Editing a minibinder against a Dermacoccus NUDIX hydrolase

The starting design is a 69-residue minibinder that lays its first and third helices against a NUDIX hydrolase from Dermacoccus. All structures and outcomes here are computed, so the verdicts reflect predictions, not measured affinities.

Target sequence: MGRGARYGRRVSAGVRIAVVALVAHDRVLLVHRHPSRQNFPDLWDLPGGHVEDGEDWSDAAARECLEELGVGVKNLLQVPVGLAIPGVDARAFVTSCWSGSPANLEPDEHADLGWFTAEELVGLTMVHPSTRAAVEGALELGISC

Starting binder: SSSLSAEEMERQFLEFVRVFLIKNGYISEESSSSSSVEEALENLTEKEKQDLMFVYDILFGKGGKFELQ

Backbone model:
């Protein structure tokens, strides 16, 4: 038991990550990491990021969409992400419902946005293999707003 | 756009590194001293280094190079 205070962080609690796939028809929106970035430059990625204290994964997904793309997402549905990094709890979401029009609001971090079909994904290089799996899963759902 | 404080982000990353090393079997919860952590970091595989770089990038974004000091 060994508690000197309230529950401390468990060993399995490390870094929480949320990513989000915006889907319109048969296409998913990806961001292109700027070539000047120190890590993983010039690769395609999903919008998303770190889940902060005081928010859950879906809160973080919505916040990152607003910050990176300028859109207010709704109706987030969780999809498998398959990330196998010890100490990471990553979750992926998909939606076809948002207010606003996606725009590149972080041009120092992202060089471009792109809409891709499943076939077009074959030729892309993604930041992580799990990103591709999450994108493919999101497209298979066939959701619409 | 993620953290308000560089100190908070650094603390989160160090907590992650500890958990990562425990789950990969390099250290135990009871023996996570800074010297055992330093030794473990020297012995990471290339995949494990890439995994740490990926997490570091998520936490710190464009502003920093991967550095475990």
């Amino acid at each position: 038991m060994g508690r000197g205070a309230r529950y401390g962080r468990r060993v399995s609690a490390g870094v929480r990550i949320a990513v989000v796939a915006l889907v319109a028809h048969d296409r998913v929106l990806l961001v292109h990491r700027h070539p000047s970035r120190q890590n993983f430059p010039d690769l395609w990625d999903l919008p998303g990021g770190h889940v902060e204290d005081g928010e859950d994964w879906s809160d973080a997904a919505a916040r990152e969409c607003l910050e990176e793309l300028g859109v207010g997402v709704k109706n987030l549905l969780q999809v498998p992400v398959g990330l196998a990094i010890p100490g990471v709890d990553a979750r992926a979401f998909v939606t076809s419902c948002w207010s606003g029009s996606p725009a590149n609001l972080e041009p120092d971090e992202h060089a471009d946005l792109g809409w891709f079909t499943a076939e077009e994904l074959v030729g892309l290089t993604m930041v992580h293999p799990s990103t591709r799996a999450a994108v493919e899963g999101a497209l298979e759902l066939g959701i619409s707003c | 756009s993620s953290s308000l404080s560089a100190e908070e982000m650094e603390r989160q990353f160090l907590e992650f590194v500890r958990v990562f090393l425990i789950k990969n079997g390099y250290i135990s919860e009871e023996s996570s001293s800074s010297s055992s952590v330093e030794e473990a970091l020297e012995n990471l595989t290339e995949k494990e280094k890439q995994d740490l770089m990926f997490v570091y990038d998520i936490l710190f974004g464009k502003g920093g190079k991967f550095e475990l000091q």

The binder's first helix covers the target's Val15 and its stretch from Ile85 to Val88. The third helix shares that surface and extends to the target's Phe40, His50 and His128, and to two arginines, Arg33 and Arg37. Edited residues always belong to the binder, and each mutant is built on and compared with the running best.

The first mutant has lysine in place of Asp57, which forms salt bridges with both target arginines and lies against Asn39 and Phe40. The edit is predicted to be very harmful, leaving no reliable pose. A positive side chain facing two arginines probably turns attraction into repulsion.

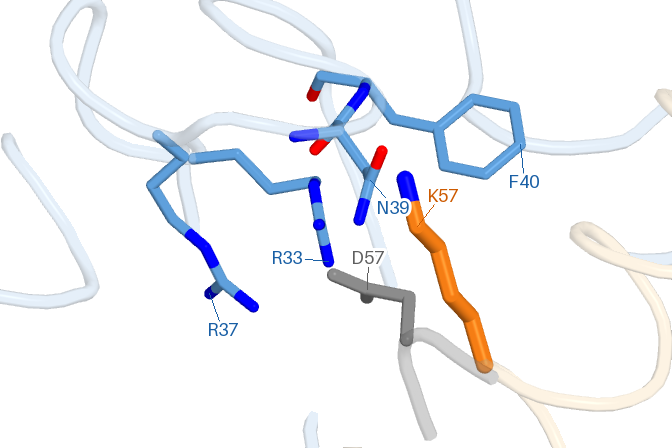
Lysine (orange) in place of Asp57 (gray), overlaid on the earlier pose, with target Arg33, Arg37, Asn39 and Phe40 in blue. Each close-up shows one of several predicted models, with close polar atoms joined by dashes; the text goes by what most predictions agree on, which may be fewer bonds.

Next comes valine in place of Ile58, which rests on target Ile17, Gly49 and His50. This too is predicted to be very harmful, and the binder's placement becomes uncertain. Valine is one carbon shorter and may not fill the space.

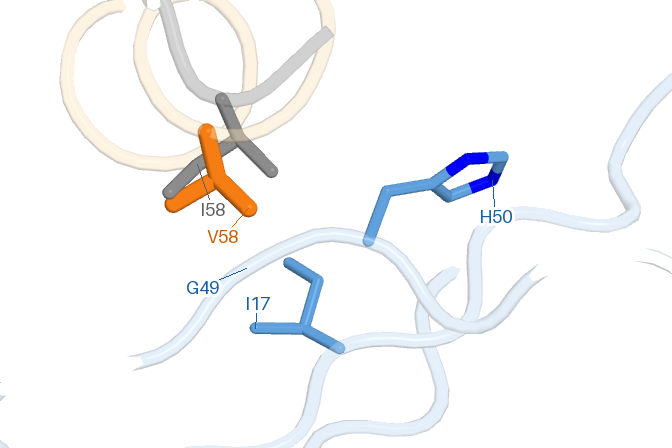
Valine in place of Ile58, with target Ile17, Gly49 and His50.

Tyrosine in place of Phe20 alters a ring that covers target Ile85 and Pro86. The prediction is strongly harmful, with no trustworthy complex. This greasy contact may tolerate a polar group poorly.

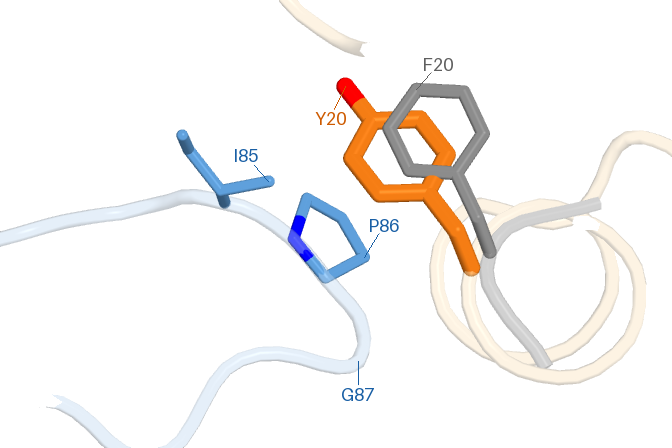
Tyrosine in place of Phe20, overlaid on the earlier pose, with target Ile85, Pro86 and Gly87.

One mutant combines asparagine in place of Glu15, glutamine in place of Glu29 and phenylalanine in place of Leu59. Neither glutamate has a steady partner, while the leucine touches target Val15 and His50. The set is predicted to be very harmful and yields no dependable pose. Crowding by the new ring is plausible, but the edits cannot be separated.

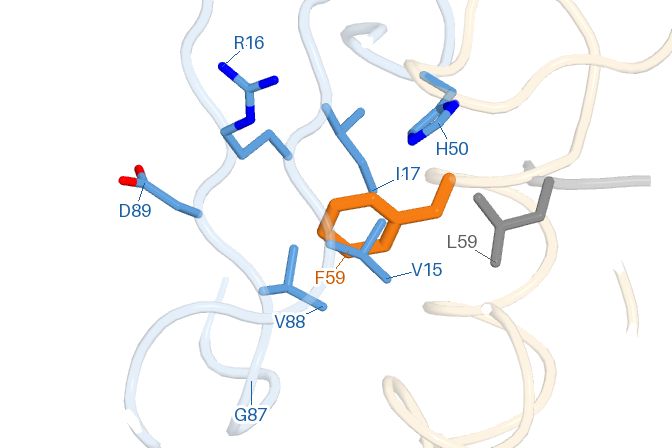
Phenylalanine in place of Leu59, overlaid on the earlier pose, with target residues including Val15, Ile17 and His50.

Proline in place of Leu59 changes that same contact on its own. It is predicted to be severely harmful, again without a credible pose. Proline lacks leucine's reach and a backbone amide hydrogen, so it probably disturbs both packing and helix.

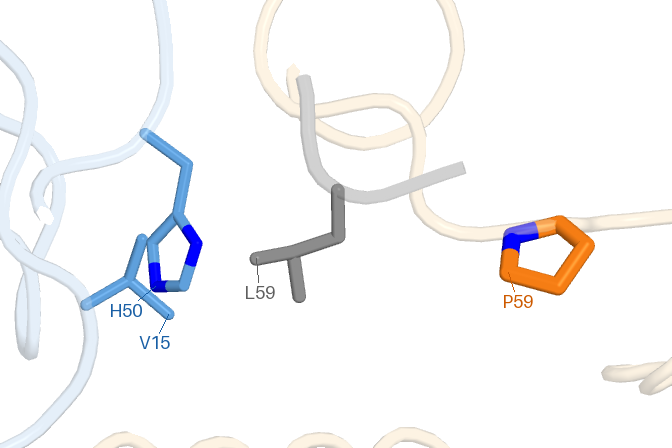
Proline in place of Leu59, overlaid on the earlier pose, with target Val15 and His50.

Glutamate in place of Lys23 reverses a charge beside target Pro86 and Gly87. The edit is predicted to be helpful, and this mutant becomes the running best. The glutamate keeps only the Pro86 contact, which explains little, though later models pair it with target Arg6, suggesting that negative charge suits the neighbourhood.

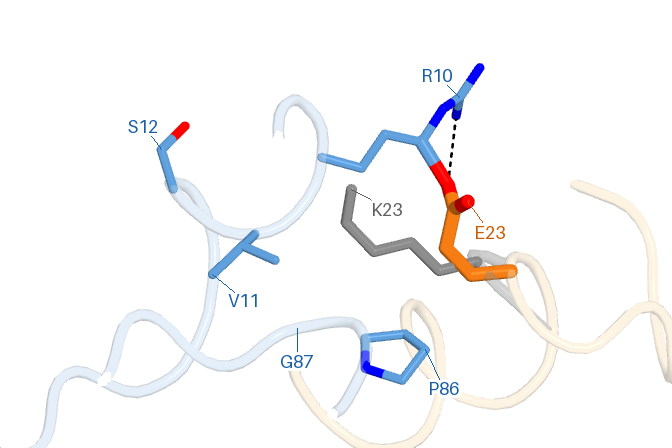
Glutamate in place of Lys23, with target residues including Arg10, Val11, Pro86 and Gly87.

Tyrosine in place of Asn24 enlarges a residue that only grazes target Pro86. It proves very harmful in the prediction, with no settled pose. So slight an original contact does not explain the loss.

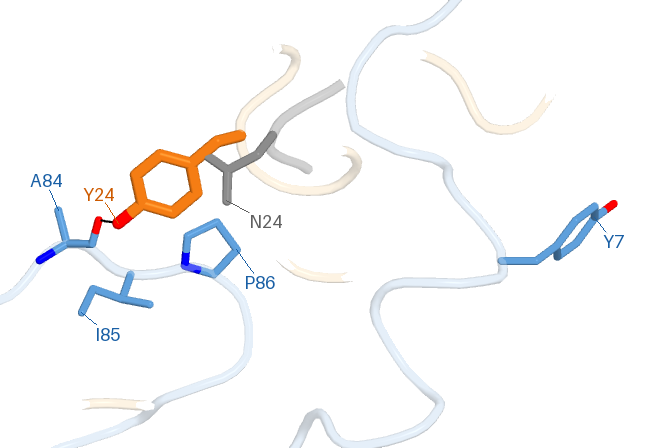
Tyrosine in place of Asn24, with target Tyr7, Ala84, Ile85 and Pro86.

Isoleucine in place of Val19 lengthens a side chain that just brushes target Gly87. This is predicted to be helpful and joins Glu23 in the running best. Ile19 now packs against Gly87, and the backbone of binder Gly61 gains a hydrogen bond to target Arg37. The extra carbon probably closes a small gap over the glycine.

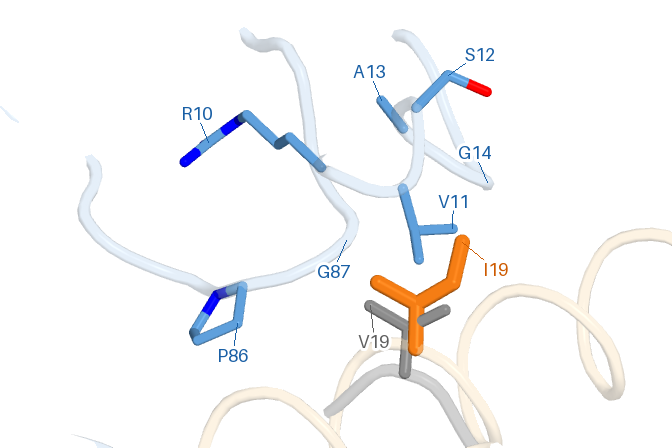
Isoleucine in place of Val19, with target Arg10 through Gly14, Pro86 and Gly87.

Valine in place of Phe16 removes a ring spanning target Gly14, Val15, Ile85, Gly87 and Val88. The effect is predicted to be very harmful. Val16 reaches only Val15. The binder's Ile19 and Val55 pick up target Pro86 and Val88 respectively, but apparently cannot replace the ring's broad coverage.

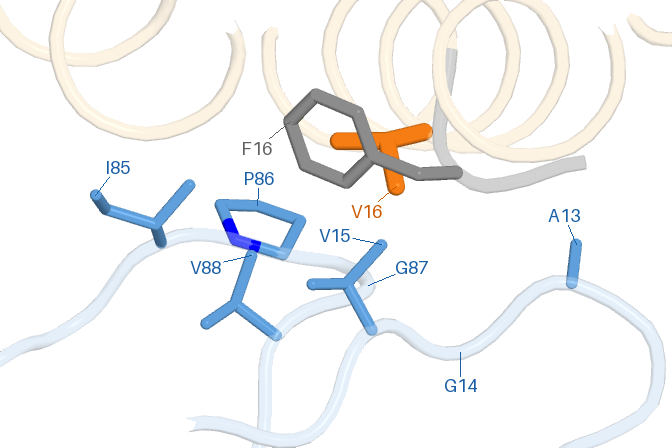
Valine in place of Phe16, with target Ala13 through Val15 and Ile85 through Val88.

Tryptophan in place of Asp57 revisits the partner of target Arg33 and Arg37. Predicted to be very harmful, it also shifts the binder into a different pose, with Trp57 against target Phe40, Asp45 and Val127. Taken with the lysine result, this suggests that the salt bridges help fix the binder's position.

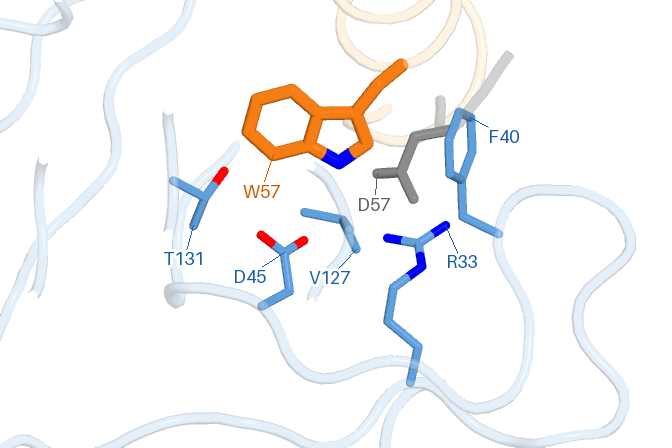
Tryptophan in place of Asp57, with the old binder overlaid on the new pose and target residues including Phe40, Asp45 and Val127.

Another mutant carries tyrosine in place of Asn24, leucine in place of Ile58 and glutamine in place of Gly61. The originals respectively graze target Pro86, rest on Ile17, Gly49 and His50, and make a backbone hydrogen bond to Arg37. Together the edits are predicted to be very harmful, and no convincing pose emerges. Tyr24 was already damaging alone, so little can be said of the other two.

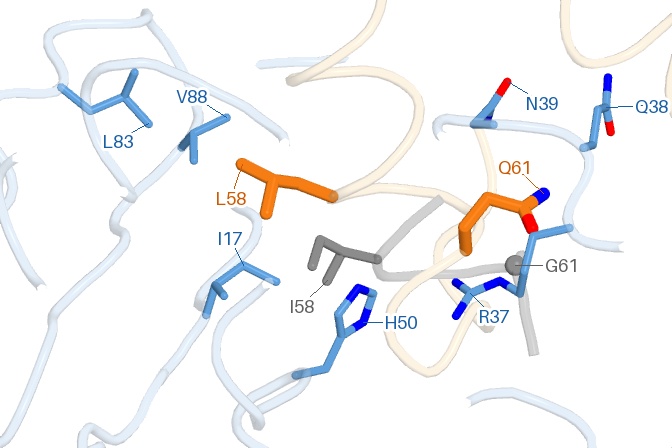
Leucine in place of Ile58 and glutamine in place of Gly61, with target residues including Ile17, Arg37 and His50.

Histidine in place of Phe20 sets a smaller ring over target Ile85 and Pro86. The outcome is predicted to be very harmful, with the placement unresolved. Histidine and tyrosine both add polarity, so the site seems to prefer a purely nonpolar ring.

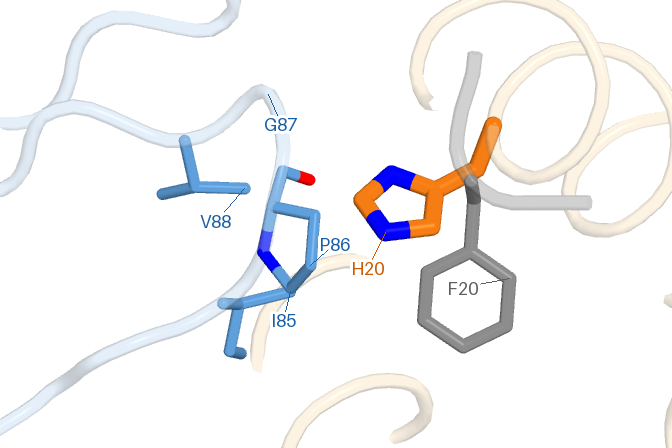
Histidine in place of Phe20, with target Ile85 through Val88.

Methionine in place of Val55 changes a residue seated against target Val15 and Ile85. It is predicted to be highly harmful and gives no reliable complex. The longer chain may not fit where compact valine does.

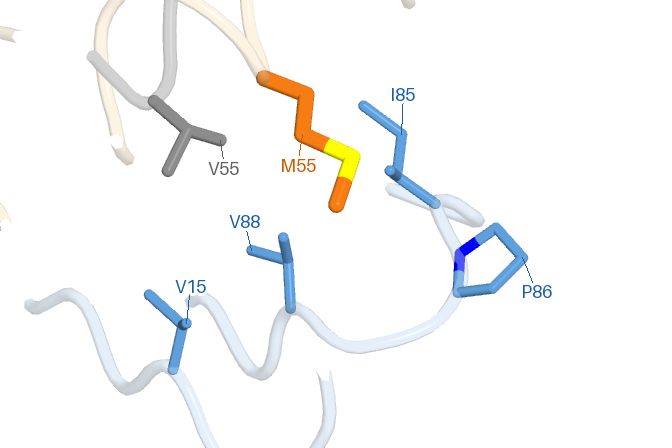
Methionine in place of Val55, with target Val15, Ile85, Pro86 and Val88.

Alanine in place of Ser3, serine in place of Glu23 and lysine in place of Asn24 come together. Ser3 hydrogen-bonds to target Glu52, Glu23 pairs with Arg6 and touches Pro86, and Asn24 skims Pro86. The combination is predicted to be harmful. Ser23 and Lys24 both contact Pro86, but the hydrogen bond and salt bridge vanish, as does binder Ile58's contact with target Gly49. The lost polar pairs may matter, though neither is isolated.

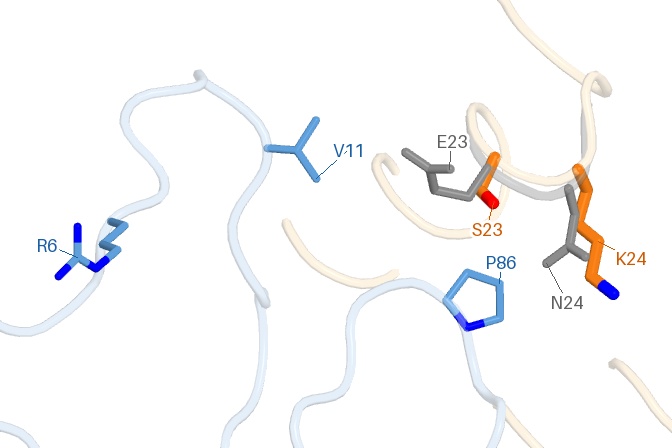
Serine in place of Glu23 and lysine in place of Asn24, with target Arg6, Val11 and Pro86.

Leucine in place of Glu23 and serine in place of Asn24 alter the same pair near target Arg6 and Pro86, alongside serine in place of Glu30, which has no steady contact. This mutant is predicted to be very harmful, its pose uncertain. Losing the Glu23 charge may contribute, but the blame cannot be assigned.

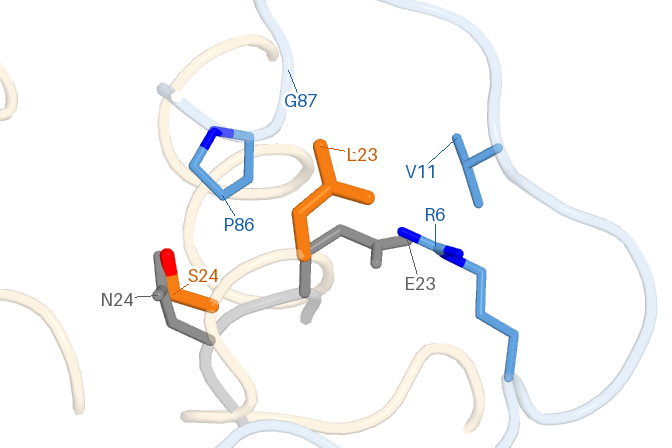
Leucine in place of Glu23 and serine in place of Asn24, overlaid on the earlier pose, with target Arg6, Val11, Pro86 and Gly87.

Now take histidine in place of Gln50, asparagine in place of Met53 and aspartate in place of Lys62. Gln50 grazes target Phe40 and Met53 packs against it, while Lys62 pairs with target Glu68 and Glu106 and touches Glu109. The set is predicted to be helpful, and all three enter the running best. The binder's His50 and Asn53 both meet Phe40, and that histidine hydrogen-bonds to the target's Val127 backbone. Asp62 forms a salt bridge with target Arg37 and a hydrogen bond to the Gln38 backbone. These gains seem to outweigh losing the lysine's pairings, the Gly61 hydrogen bond and Ile58's contact with target Gly49, though no single edit can take the credit.

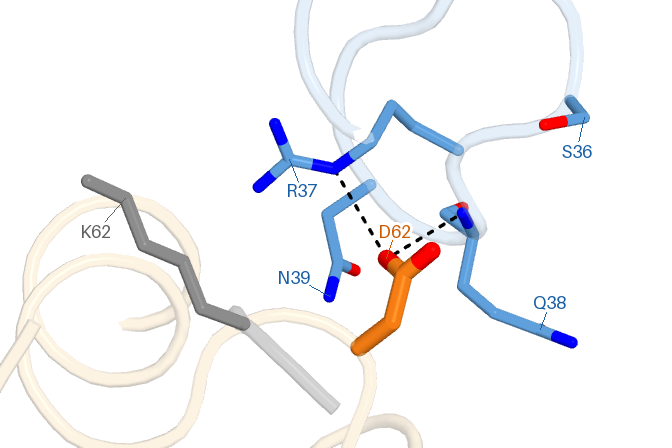
Aspartate in place of Lys62, with the old binder overlaid on the new pose and target Ser36 through Asn39.

Valine in place of Phe16 returns on this background, where the ring covers target Val15, Ile85, Gly87 and Val88. It is predicted to be harmful, though less so than before. Val16 reaches Val15 and Val88, and neighbours make some new contacts, but valine again seems too small for the patch.

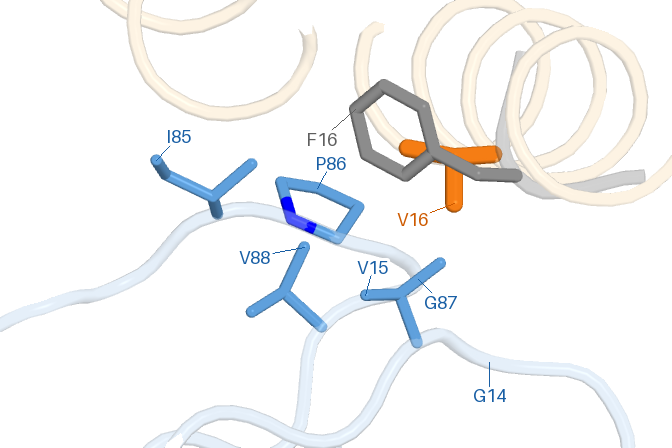
Valine in place of Phe16, with target Gly14, Val15 and Ile85 through Val88.

Leucine in place of Phe54 trims a residue touching target Phe40, Leu83, Ile85, Val127 and His128. The prediction is that this is harmful. Leu54 keeps only Phe40 and His128, suggesting that the full ring is needed to span the hollow.

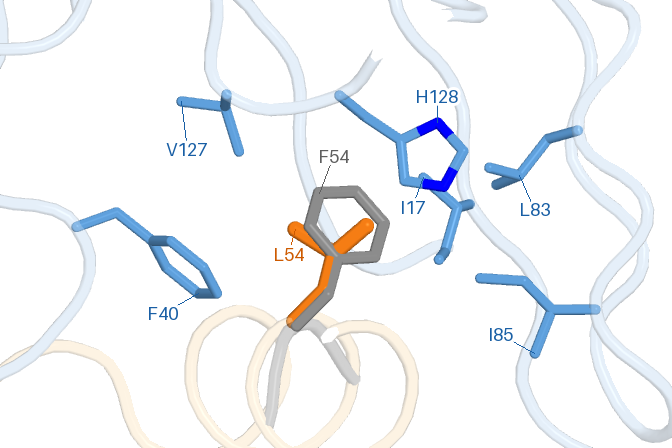
Leucine in place of Phe54, with target Ile17, Phe40, Leu83, Ile85, Val127 and His128.

The best design overall carries Ile19, Glu23, His50, Asn53 and Asp62. It is predicted to be far better than the start, with a confidently modelled interface.

Final binder: SSSLSAEEMERQFLEFVRIFLIENGYISEESSSSSSVEEALENLTEKEKHDLNFVYDILFGDGGKFELQ

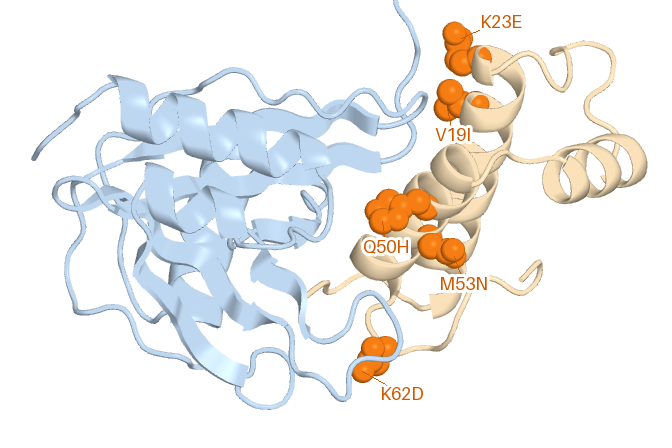
The final complex, target pale blue and binder pale orange, with side chains that differ from the start as orange spheres.

For this target, the predictions favor a closely fitted nonpolar core. That means phenylalanines at binder positions 16, 20 and 54, isoleucines at 19 and 58, valine at 55 and leucine at 59, mainly covering the target's Val15, Ile17, Phe40 and Ile85 through Val88. Around the core they favor acids: Asp57 facing target Arg33 and Arg37, and Glu23 near target Pro86. Asp62, His50 and Asn53 are supported only as a group. They disfavor shrinking the core side chains, polar rings at 20, methionine at 55, proline at 59, tyrosine at 24, and positive charge or bulk at 57.